# Side-chain chemistry at a minibinder interface with Trichomonas vaginalis profilin

This site on profilin from Trichomonas vaginalis poses a mixed chemical problem. Arginines lie among aromatic, small and nonpolar residues, so a binder must cover the surface while leaving charged and polar groups with water or suitable partners. The structures and outcomes described here are computational estimates, and none has been measured.

Target sequence: MSAPTIETVKQSNPDWQNFVLFTEDGTNLLSTTEVKPEEITTWLGLFKDFDETIKAGLTYDGVHYHVHRFYDGLLYGRADPNIKKTNGFCLIKSQRSAEKKPIVLLFTFDLPATTARLVPAANKYLESVKEQFQ

Starting minibinder, 73 residues: EYFRIRAFKYKGKYYFVNFYGNNIFITVSKKKGDKVLKEMSLEELYKFIKKNKIKKKEMSIQLLDILYERYGY

Folding the sequences together gives this model.
Amino acid sequence: MSAPTIETVKQSNPDWQNFVLFTEDGTNLLSTTEVKPEEITTWLGLFKDFDETIKAGLTYDGVHYHVHRFYDGLLYGRADPNIKKTNGFCLIKSQRSAEKKPIVLLFTFDLPATTARLVPAANKYLESVKEQFQ
Amino acid sequence: EYFRIRAFKYKGKYYFVNFYGNNIFITVSKKKGDKVLKEMSLEELYKFIKKNKIKKKEMSIQLLDILYERYGY
């Protein structure tokens, strides 16, 4: 069974605007946009400390997001409304089998989609495909 | 695709946020899983919350997220 492609991920998740799948050791597995290694390193650091993460926010694809919720392995929030951005992001980390590094999903979305629906849906999707990646 | 979350309990009634895709509506019942006593729009729920001064601490995180995202609450 081959790993999901950008197309199959989009077909399964039509509300996602963009996404990046990567490993906790910093390997880019799949992404809809160009992603620099230092961006991945920065995003991985966002799971570590609540105060530093709330202060820093998340930057992706030229958009800055405020972190609204911070949980173990799960962050989400929305872009600054003053630039008339309704975009949201979600960053989820999930453990894999002992032979594989944890996988991390970053995705973005826009209204009318909401975090209340998309976060649990994304977690379910990630759980269903996470072992199909190297 | 139908999805439902708890909003809050108020004066013995349970309020749920229901999703049908990107469409949202509220149902009210006496018990979790009981028959629906009435339906409300999200806007009607927001006005109800403000009128009755329902506290944020009594609301589910998911409802708070929705209210923030739609109304800046």
């Amino acid at each position: 069974m081959s790993a999901p492609t950008i197309e199959t991920v989009k077909q399964s998740n039509p509300d996602w605007q963009n996404f990046v799948l990567f490993t906790e050791d910093g390997t880019n597995l799949l992404s809809t946009t160009e992603v620099k290694p230092e961006e991945i390193t920065t995003w991985l650091g966002l799971f570590k400390d609540f105060d530093e993460t709330i202060k820093a926010g998340l930057t992706y694809d030229g958009v800055h997001y405020h972190v609204h919720r911070f949980y173990d392995g799960l962050l989400y929030g929305r872009a600054d409304p003053n630039i008339k951005k309704t975009n949201g992001f979600c960053l989820i980390k999930s453990q894999r089998s002992a032979e594989k590094k944890p996988i991390v999903l970053l995705f973005t979305f826009d209204l009318p989609a909401t975090t209340a629906r998309l976060v649990p849906a994304a977690n379910k999707y990630l759980e269903s495909v996470k072992e199909q990646f190297q | 695709e139908y999805f439902r979350i708890r909003a809050f309990k108020y004066k013995g009634k349970y309020y749920f946020v229901n999703f049908y895709g990107n469409n949202i509506f509220i149902t009210v019942s006496k018990k979790k899983g009981d028959k629906v006593l009435k339906e409300m729009s999200l806007e009607e729920l927001y006005k109800f919350i403000k009128k009755n001064k329902i506290k944020k601490k009594e609301m589910s995180i998911q409802l708070l997220d929705i209210l923030y995202e739609r109304y800046g609450y």

The binder's second helix supplies much of the starting interface, meeting target residues that include Arg69, Arg78 and Ala116. Two binder strands and a loop gather around target Arg117. All substitutions are in the binder, and each variant is compared with the current lead, initially the starting design.

## Asn22 to tyrosine

Tyrosine in place of Asn22 ranks far worse. The loop asparagine rests against target Pro112 and hydrogen-bonds to target Arg117, whereas the variant has no reliably predicted binding mode. A bulky ring may be unable to reproduce that compact polar contact.

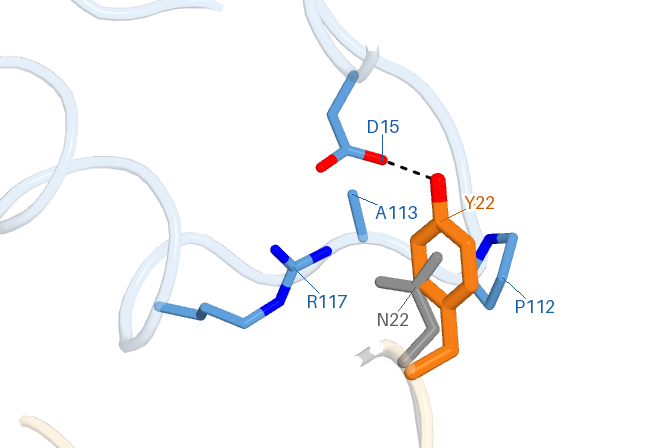
Tyrosine (orange) in place of Asn22 (gray), with target Asp15, Pro112, Ala113 and Arg117 in blue. Here and below, any dashes link polar atoms that lie close in one sampled model; the text follows the consensus of the predictions, so the two can differ.

## Phe19 to glutamate, Arg70 to valine

With glutamate in place of Phe19 and valine in place of Arg70, the variant ranks far worse. Phe19 lies against target Arg117, and Arg70 hydrogen-bonds to the target backbone at Pro112. Valine's side chain cannot make that bond, but the new placement is uncertain and either substitution could be responsible.

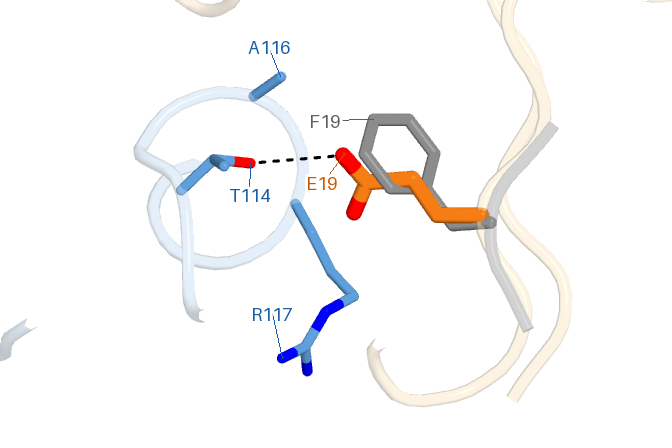
Glutamate in place of Phe19, with target Thr114, Ala116 and Arg117.

## Asn22 to phenylalanine, Glu69 to valine

Phenylalanine in place of Asn22, together with valine in place of Glu69, ranks far worse. Glu69 forms a salt bridge with target Arg78 and a hydrogen bond with target Thr115. Both replacements are nonpolar, and lost hydrogen bonding may explain why no dependable complex emerges.

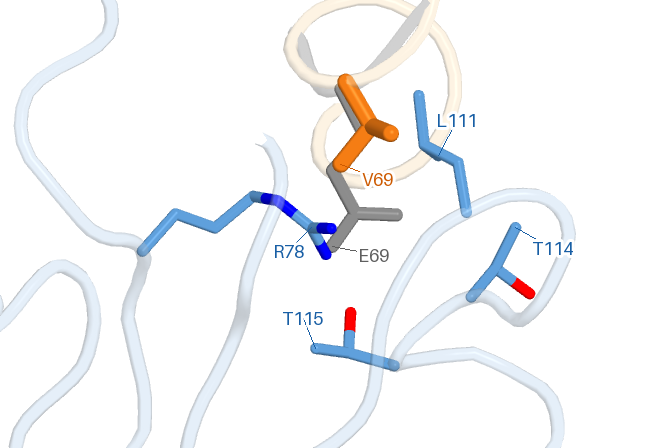
Valine in place of Glu69, overlaid on the earlier pose, with target Arg78 and Thr115.

## Asn22 to arginine, Tyr68 to histidine

The variant carrying arginine in place of Asn22 and histidine in place of Tyr68 ranks far worse. Its contacts cannot be assigned. The new arginine might repel target Arg117, while histidine offers a smaller ring where Tyr68 touches target His68.

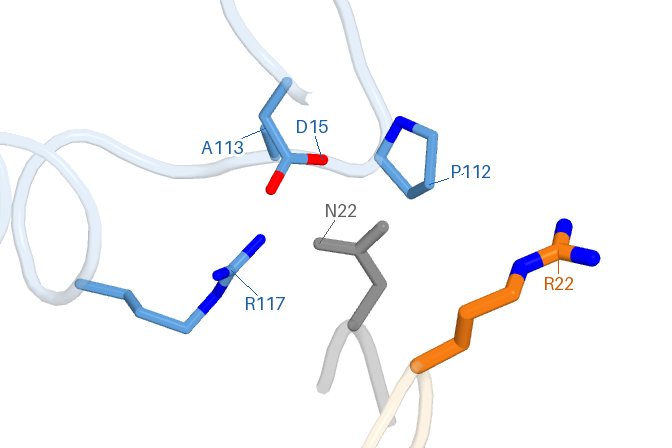
Arginine in place of Asn22, overlaid on the earlier pose, with target Asp15, Pro112 and Arg117.

## Phe19 to methionine, Glu69 to aspartate

Methionine in place of Phe19 and aspartate in place of Glu69 together rank far worse, leaving the binder's position unresolved. Aspartate keeps the charge but may fall short of target Arg78 and Thr115. Losing the ring beside target Arg117 could also matter.

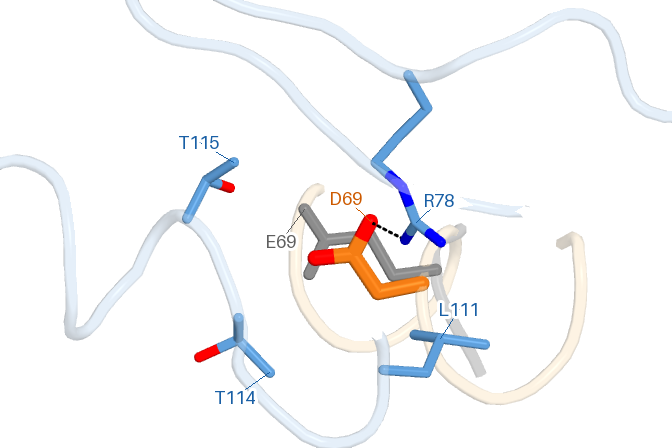
Aspartate in place of Glu69, with target Arg78 and Thr115.

## Asp65 to glutamate, Ile66 to leucine

Glutamate in place of Asp65, paired with leucine in place of Ile66, ranks far worse. In the current lead, Asp65 forms a salt bridge with target Arg69 and a hydrogen bond with target Tyr76, while Ile66 sits against target Ala116. The variant preserves charge and hydrophobicity yet has no convincing fit, suggesting that length or branching matters.

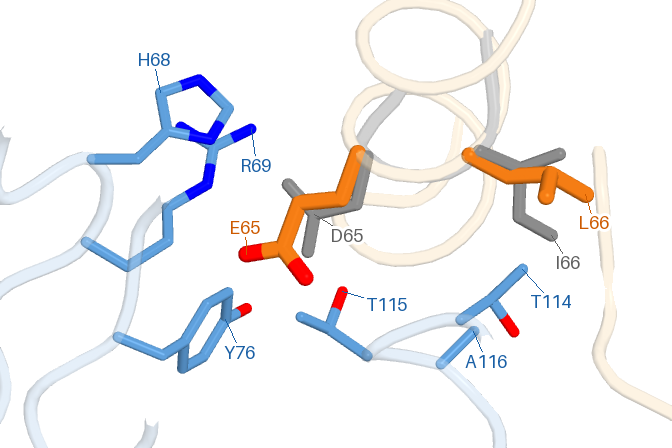
Glutamate and leucine in place of Asp65 and Ile66, overlaid on the earlier pose, with target Arg69, Tyr76 and Ala116.

## Ile61 to arginine, Asp65 to asparagine

The design ranks far worse with arginine in place of Ile61 and asparagine in place of Asp65. Both original residues contact target Arg69. The new geometry is uncertain, but adding a positive charge near that arginine while neutralizing its partner is plausibly unfavorable.

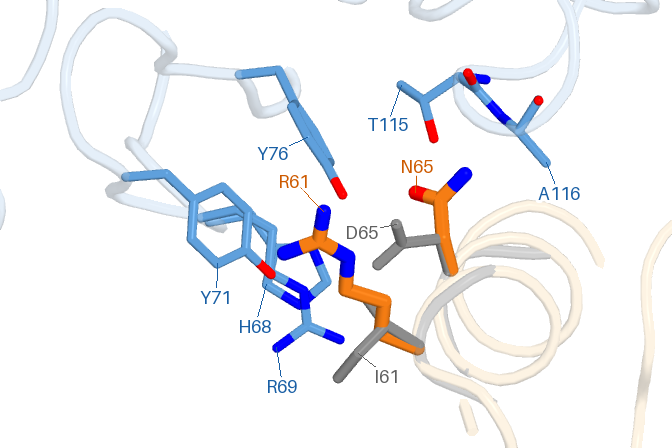
Arginine and asparagine in place of Ile61 and Asp65, overlaid on the earlier pose, with target Arg69 and Tyr76.

## Glu1 to phenylalanine, Phe3 to isoleucine

Phenylalanine in place of Glu1, with isoleucine in place of Phe3, ranks far worse and yields no trustworthy placement. Glu1 has no persistent target contact, whereas Phe3 leans on target Arg117. Branched isoleucine may fit poorly there, although the terminal substitution cannot be excluded as a cause.

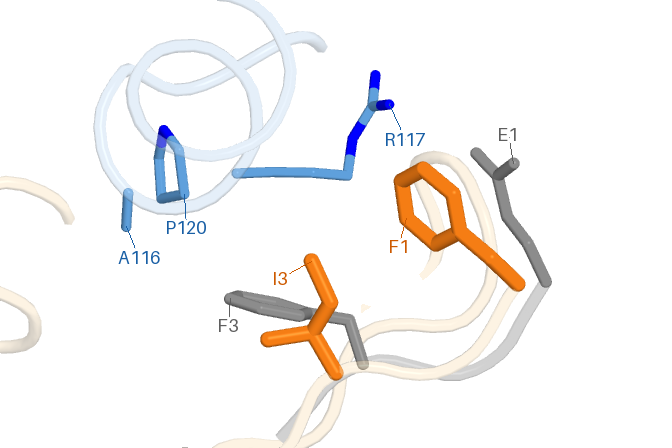
Phenylalanine and isoleucine in place of Glu1 and Phe3, with target Ala116, Arg117 and Pro120.

## Phe3 to methionine

Methionine in place of Phe3 ranks better, and this variant becomes the current lead. Both side chains pack against target Arg117 from the first strand, so the contacts alone do not explain the gain. A flexible, unbranched chain may adapt more closely to the arginine.

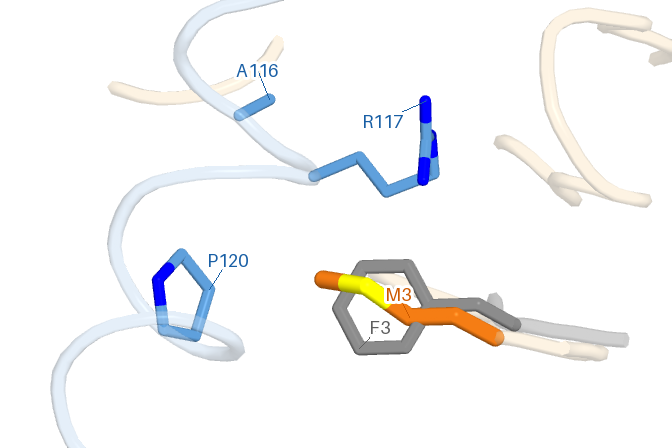
Methionine in place of Phe3, with target Ala116, Arg117 and Pro120.

## Phe19 to tyrosine, Arg70 to glutamate

With tyrosine in place of Phe19 and glutamate in place of Arg70, the design ranks far worse. No reliable interface is predicted. Glutamate cannot donate arginine's hydrogen bond to the backbone of target Pro112, and the added hydroxyl may be poorly accommodated near target Arg117.

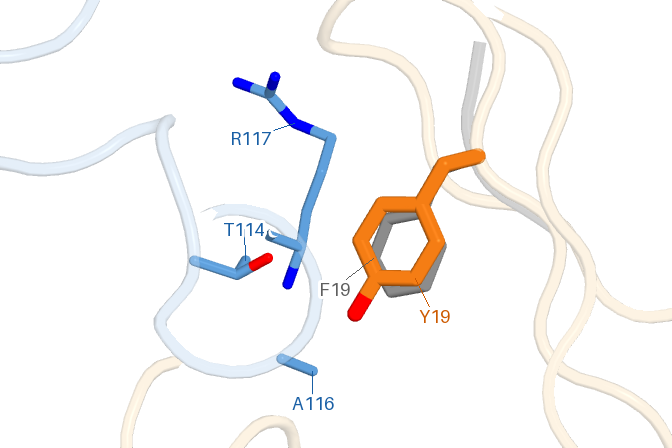
Tyrosine in place of Phe19, overlaid on the earlier pose, with target Ala116 and Arg117.

## Ile61 to tyrosine, Asp65 to methionine

Tyrosine in place of Ile61 and methionine in place of Asp65 together rank far worse. Methionine removes the carboxylate that engages target Arg69 and Tyr76, and tyrosine adds bulk nearby. Either might account for the poorly defined complex.

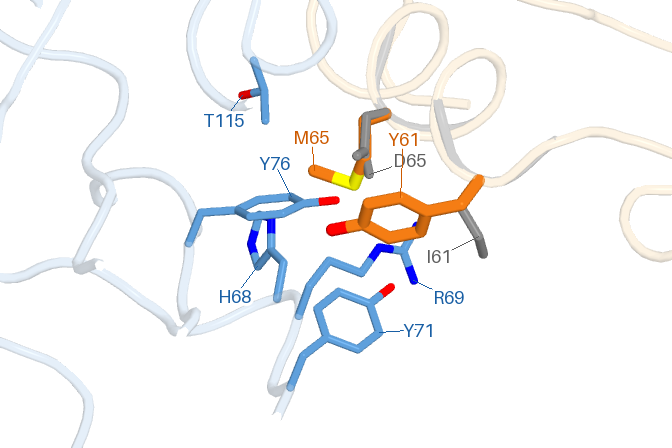
Tyrosine and methionine in place of Ile61 and Asp65, overlaid on the earlier pose, with target Arg69 and Tyr76.

## Ile24 to asparagine, Ile66 to leucine

A variant with asparagine in place of Ile24 and leucine in place of Ile66 ranks far worse and cannot be placed with confidence. Ile24 only grazes target Thr114, while Ile66 meets target Ala116. Leucine's recurrence in an unfavorable pair hints at a shape preference, though the polar asparagine could instead disturb the binder's fold.

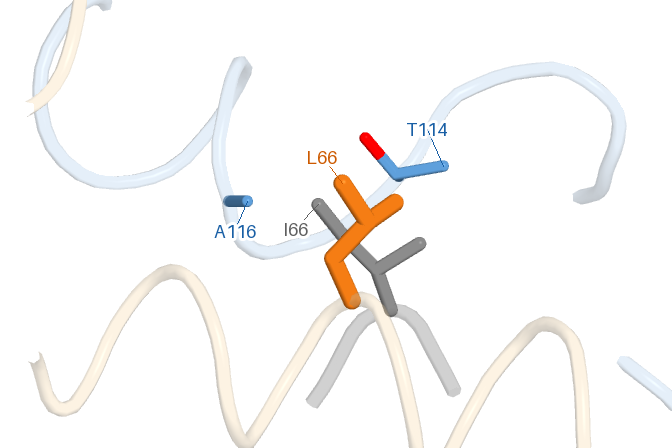
Leucine in place of Ile66, with target Thr114 and Ala116.

## Leu63 to methionine, Arg70 to tyrosine

Methionine in place of Leu63, with tyrosine in place of Arg70, ranks better, and both join Met3 in the current lead. Tyr70 retains the hydrogen bond to the backbone of target Pro112 and adds packing against target Leu111, Pro112 and Thr114. Binder Glu69 also gains contact with target Thr114.

A ring bearing a hydroxyl plausibly suits this target loop by covering nonpolar surface while still donating a bond. Neither residue at position 63 contacts the target consistently, but the two substitutions' contributions are not separated.

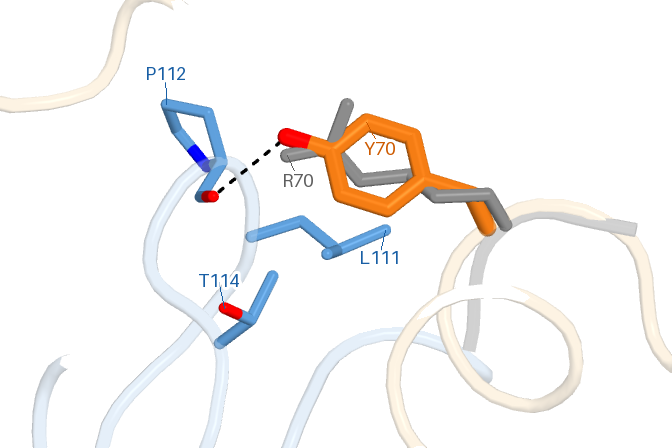
Tyrosine in place of Arg70, with target Leu111, Pro112 and Thr114.

## Glu69 to arginine

Arginine in place of Glu69 ranks far worse. The glutamate pairs with target Arg78 and hydrogen-bonds to both the backbone and side chain of target Thr115. Reversing its charge probably introduces repulsion and disrupts these bonds, consistent with the absence of a credible bound arrangement.

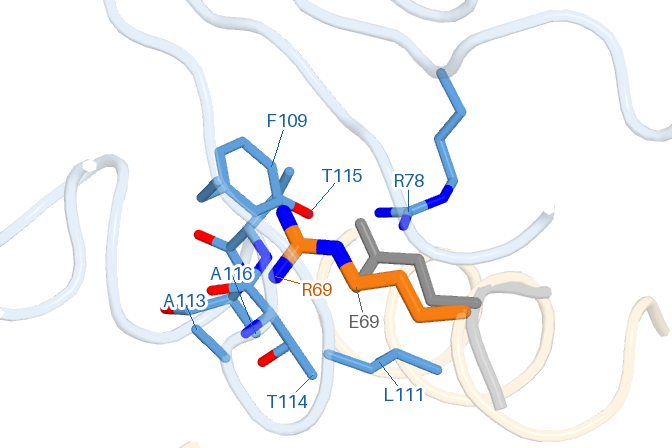
Arginine in place of Glu69, overlaid on the earlier pose, with target Arg78, Thr114 and Thr115.

## Tyr68 to arginine

With arginine in place of Tyr68, the variant ranks far worse. The current lead's ring lies against target His68 and Arg78, while the variant's contacts remain undetermined. Arginine may both forfeit the aromatic packing and repel the basic surface.

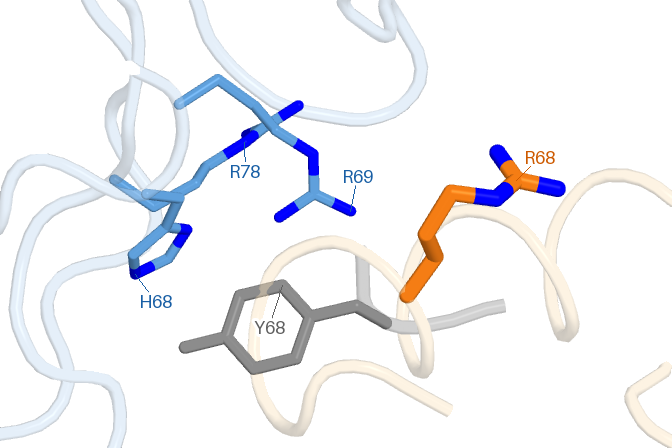
Arginine in place of Tyr68, with target His68, Arg69 and Arg78.

## Ile61 to leucine, Tyr68 to phenylalanine

Leucine in place of Ile61, with phenylalanine in place of Tyr68, ranks about the same, and neither is carried forward. Leu61 preserves the packing against target Arg69, as Phe68 does against target His68 and Arg78. The tyrosine hydroxyl appears dispensable, at least in this pairing.

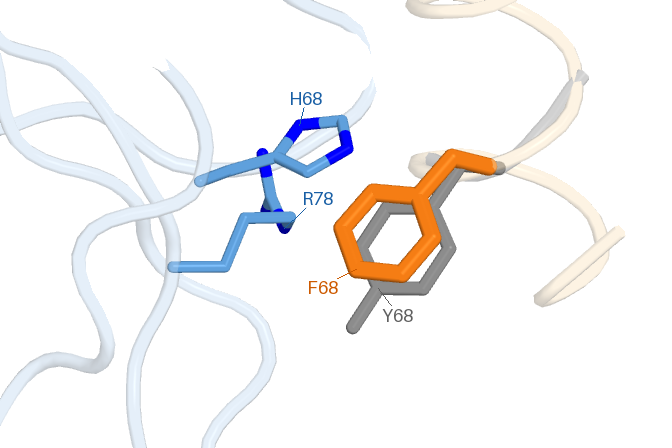
Phenylalanine in place of Tyr68, with target His68 and Arg78.

## Tyr14 to serine, Leu64 to glutamine

The design ranks better with serine in place of Tyr14 and glutamine in place of Leu64, and both enter the current lead. Leu64 merely brushes target Arg69, whereas Gln64 hydrogen-bonds to it, a plausible source of the gain. Position 14 has no sustained target contact before or after, though an indirect contribution remains possible.

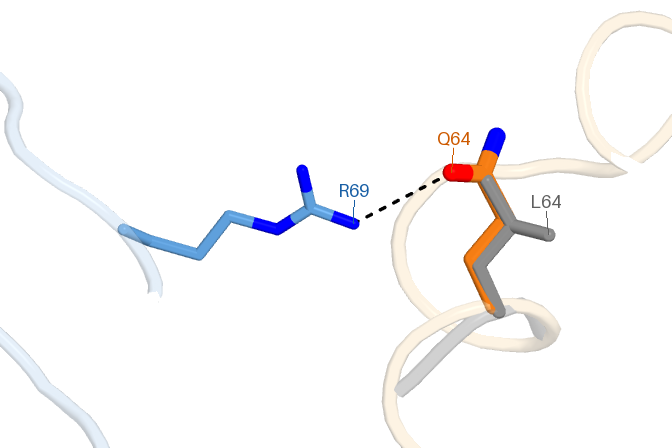
Glutamine in place of Leu64, with target Arg69.

## Ile5 to valine, Phe16 to leucine

Valine in place of Ile5 and leucine in place of Phe16 together rank far worse, with no well-defined binding mode. Ile5 makes only marginal contact with target Ala116, and Phe16 has no lasting target contact, so the interface offers little explanation. Smaller side chains may loosen the packing that supports the binder's strands.

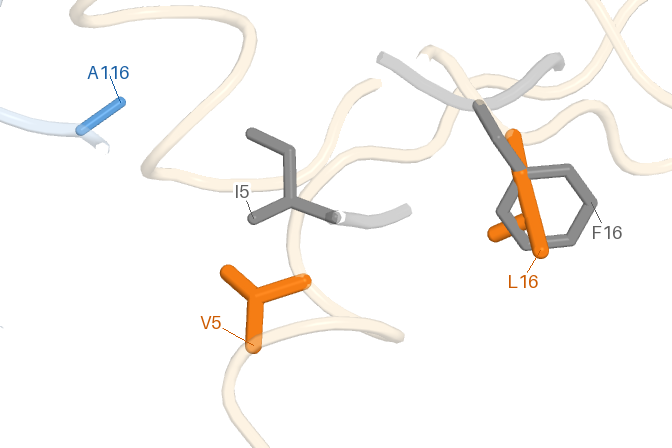
Valine and leucine in place of Ile5 and Phe16, overlaid on the earlier pose, with target Ala116.

## The resulting design and the site's preferences

The best design overall carries Met3, Ser14, Met63, Gln64 and Tyr70. It ranks far better than the starting design, and its interface is predicted with confidence.

Final sequence: EYMRIRAFKYKGKSYFVNFYGNNIFITVSKKKGDKVLKEMSLEELYKFIKKNKIKKKEMSIQMQDILYEYYGY

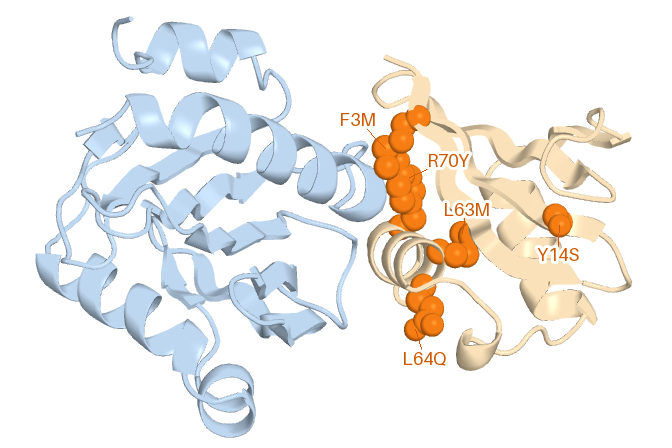
The final complex, with the target pale blue, the binder pale orange and side chains that differ from the start as orange spheres.

The predictions favor a helix that meets the target's arginines with precisely placed oxygen atoms. Binder Asp65 engages target Arg69 and Tyr76, Gln64 adds a hydrogen bond to target Arg69, and Glu69 contacts target Arg78 and Thr115, although its earlier salt bridge is not seen in the final model. Around these, the favored binder residues are isoleucine or leucine at 61, tyrosine or phenylalanine at 68, Ile66 against target Ala116, and Tyr70 along the target loop at Pro112.

At target Arg117, the predictions favor packing from binder Met3 and Phe19, with hydrogen bonds from the small polar Asn22 and the Gly21 backbone. Gly21 is never varied, nor is Gln62, which touches target Ala116.

The clearest things to avoid are arginine at binder position 68 or 69 and tyrosine at 22, each unfavorable on its own. Paired substitutions argue more tentatively against resizing or neutralizing the two acids, replacing Phe19 or Ile66, and shrinking the hydrophobic strand residues Ile5 and Phe16.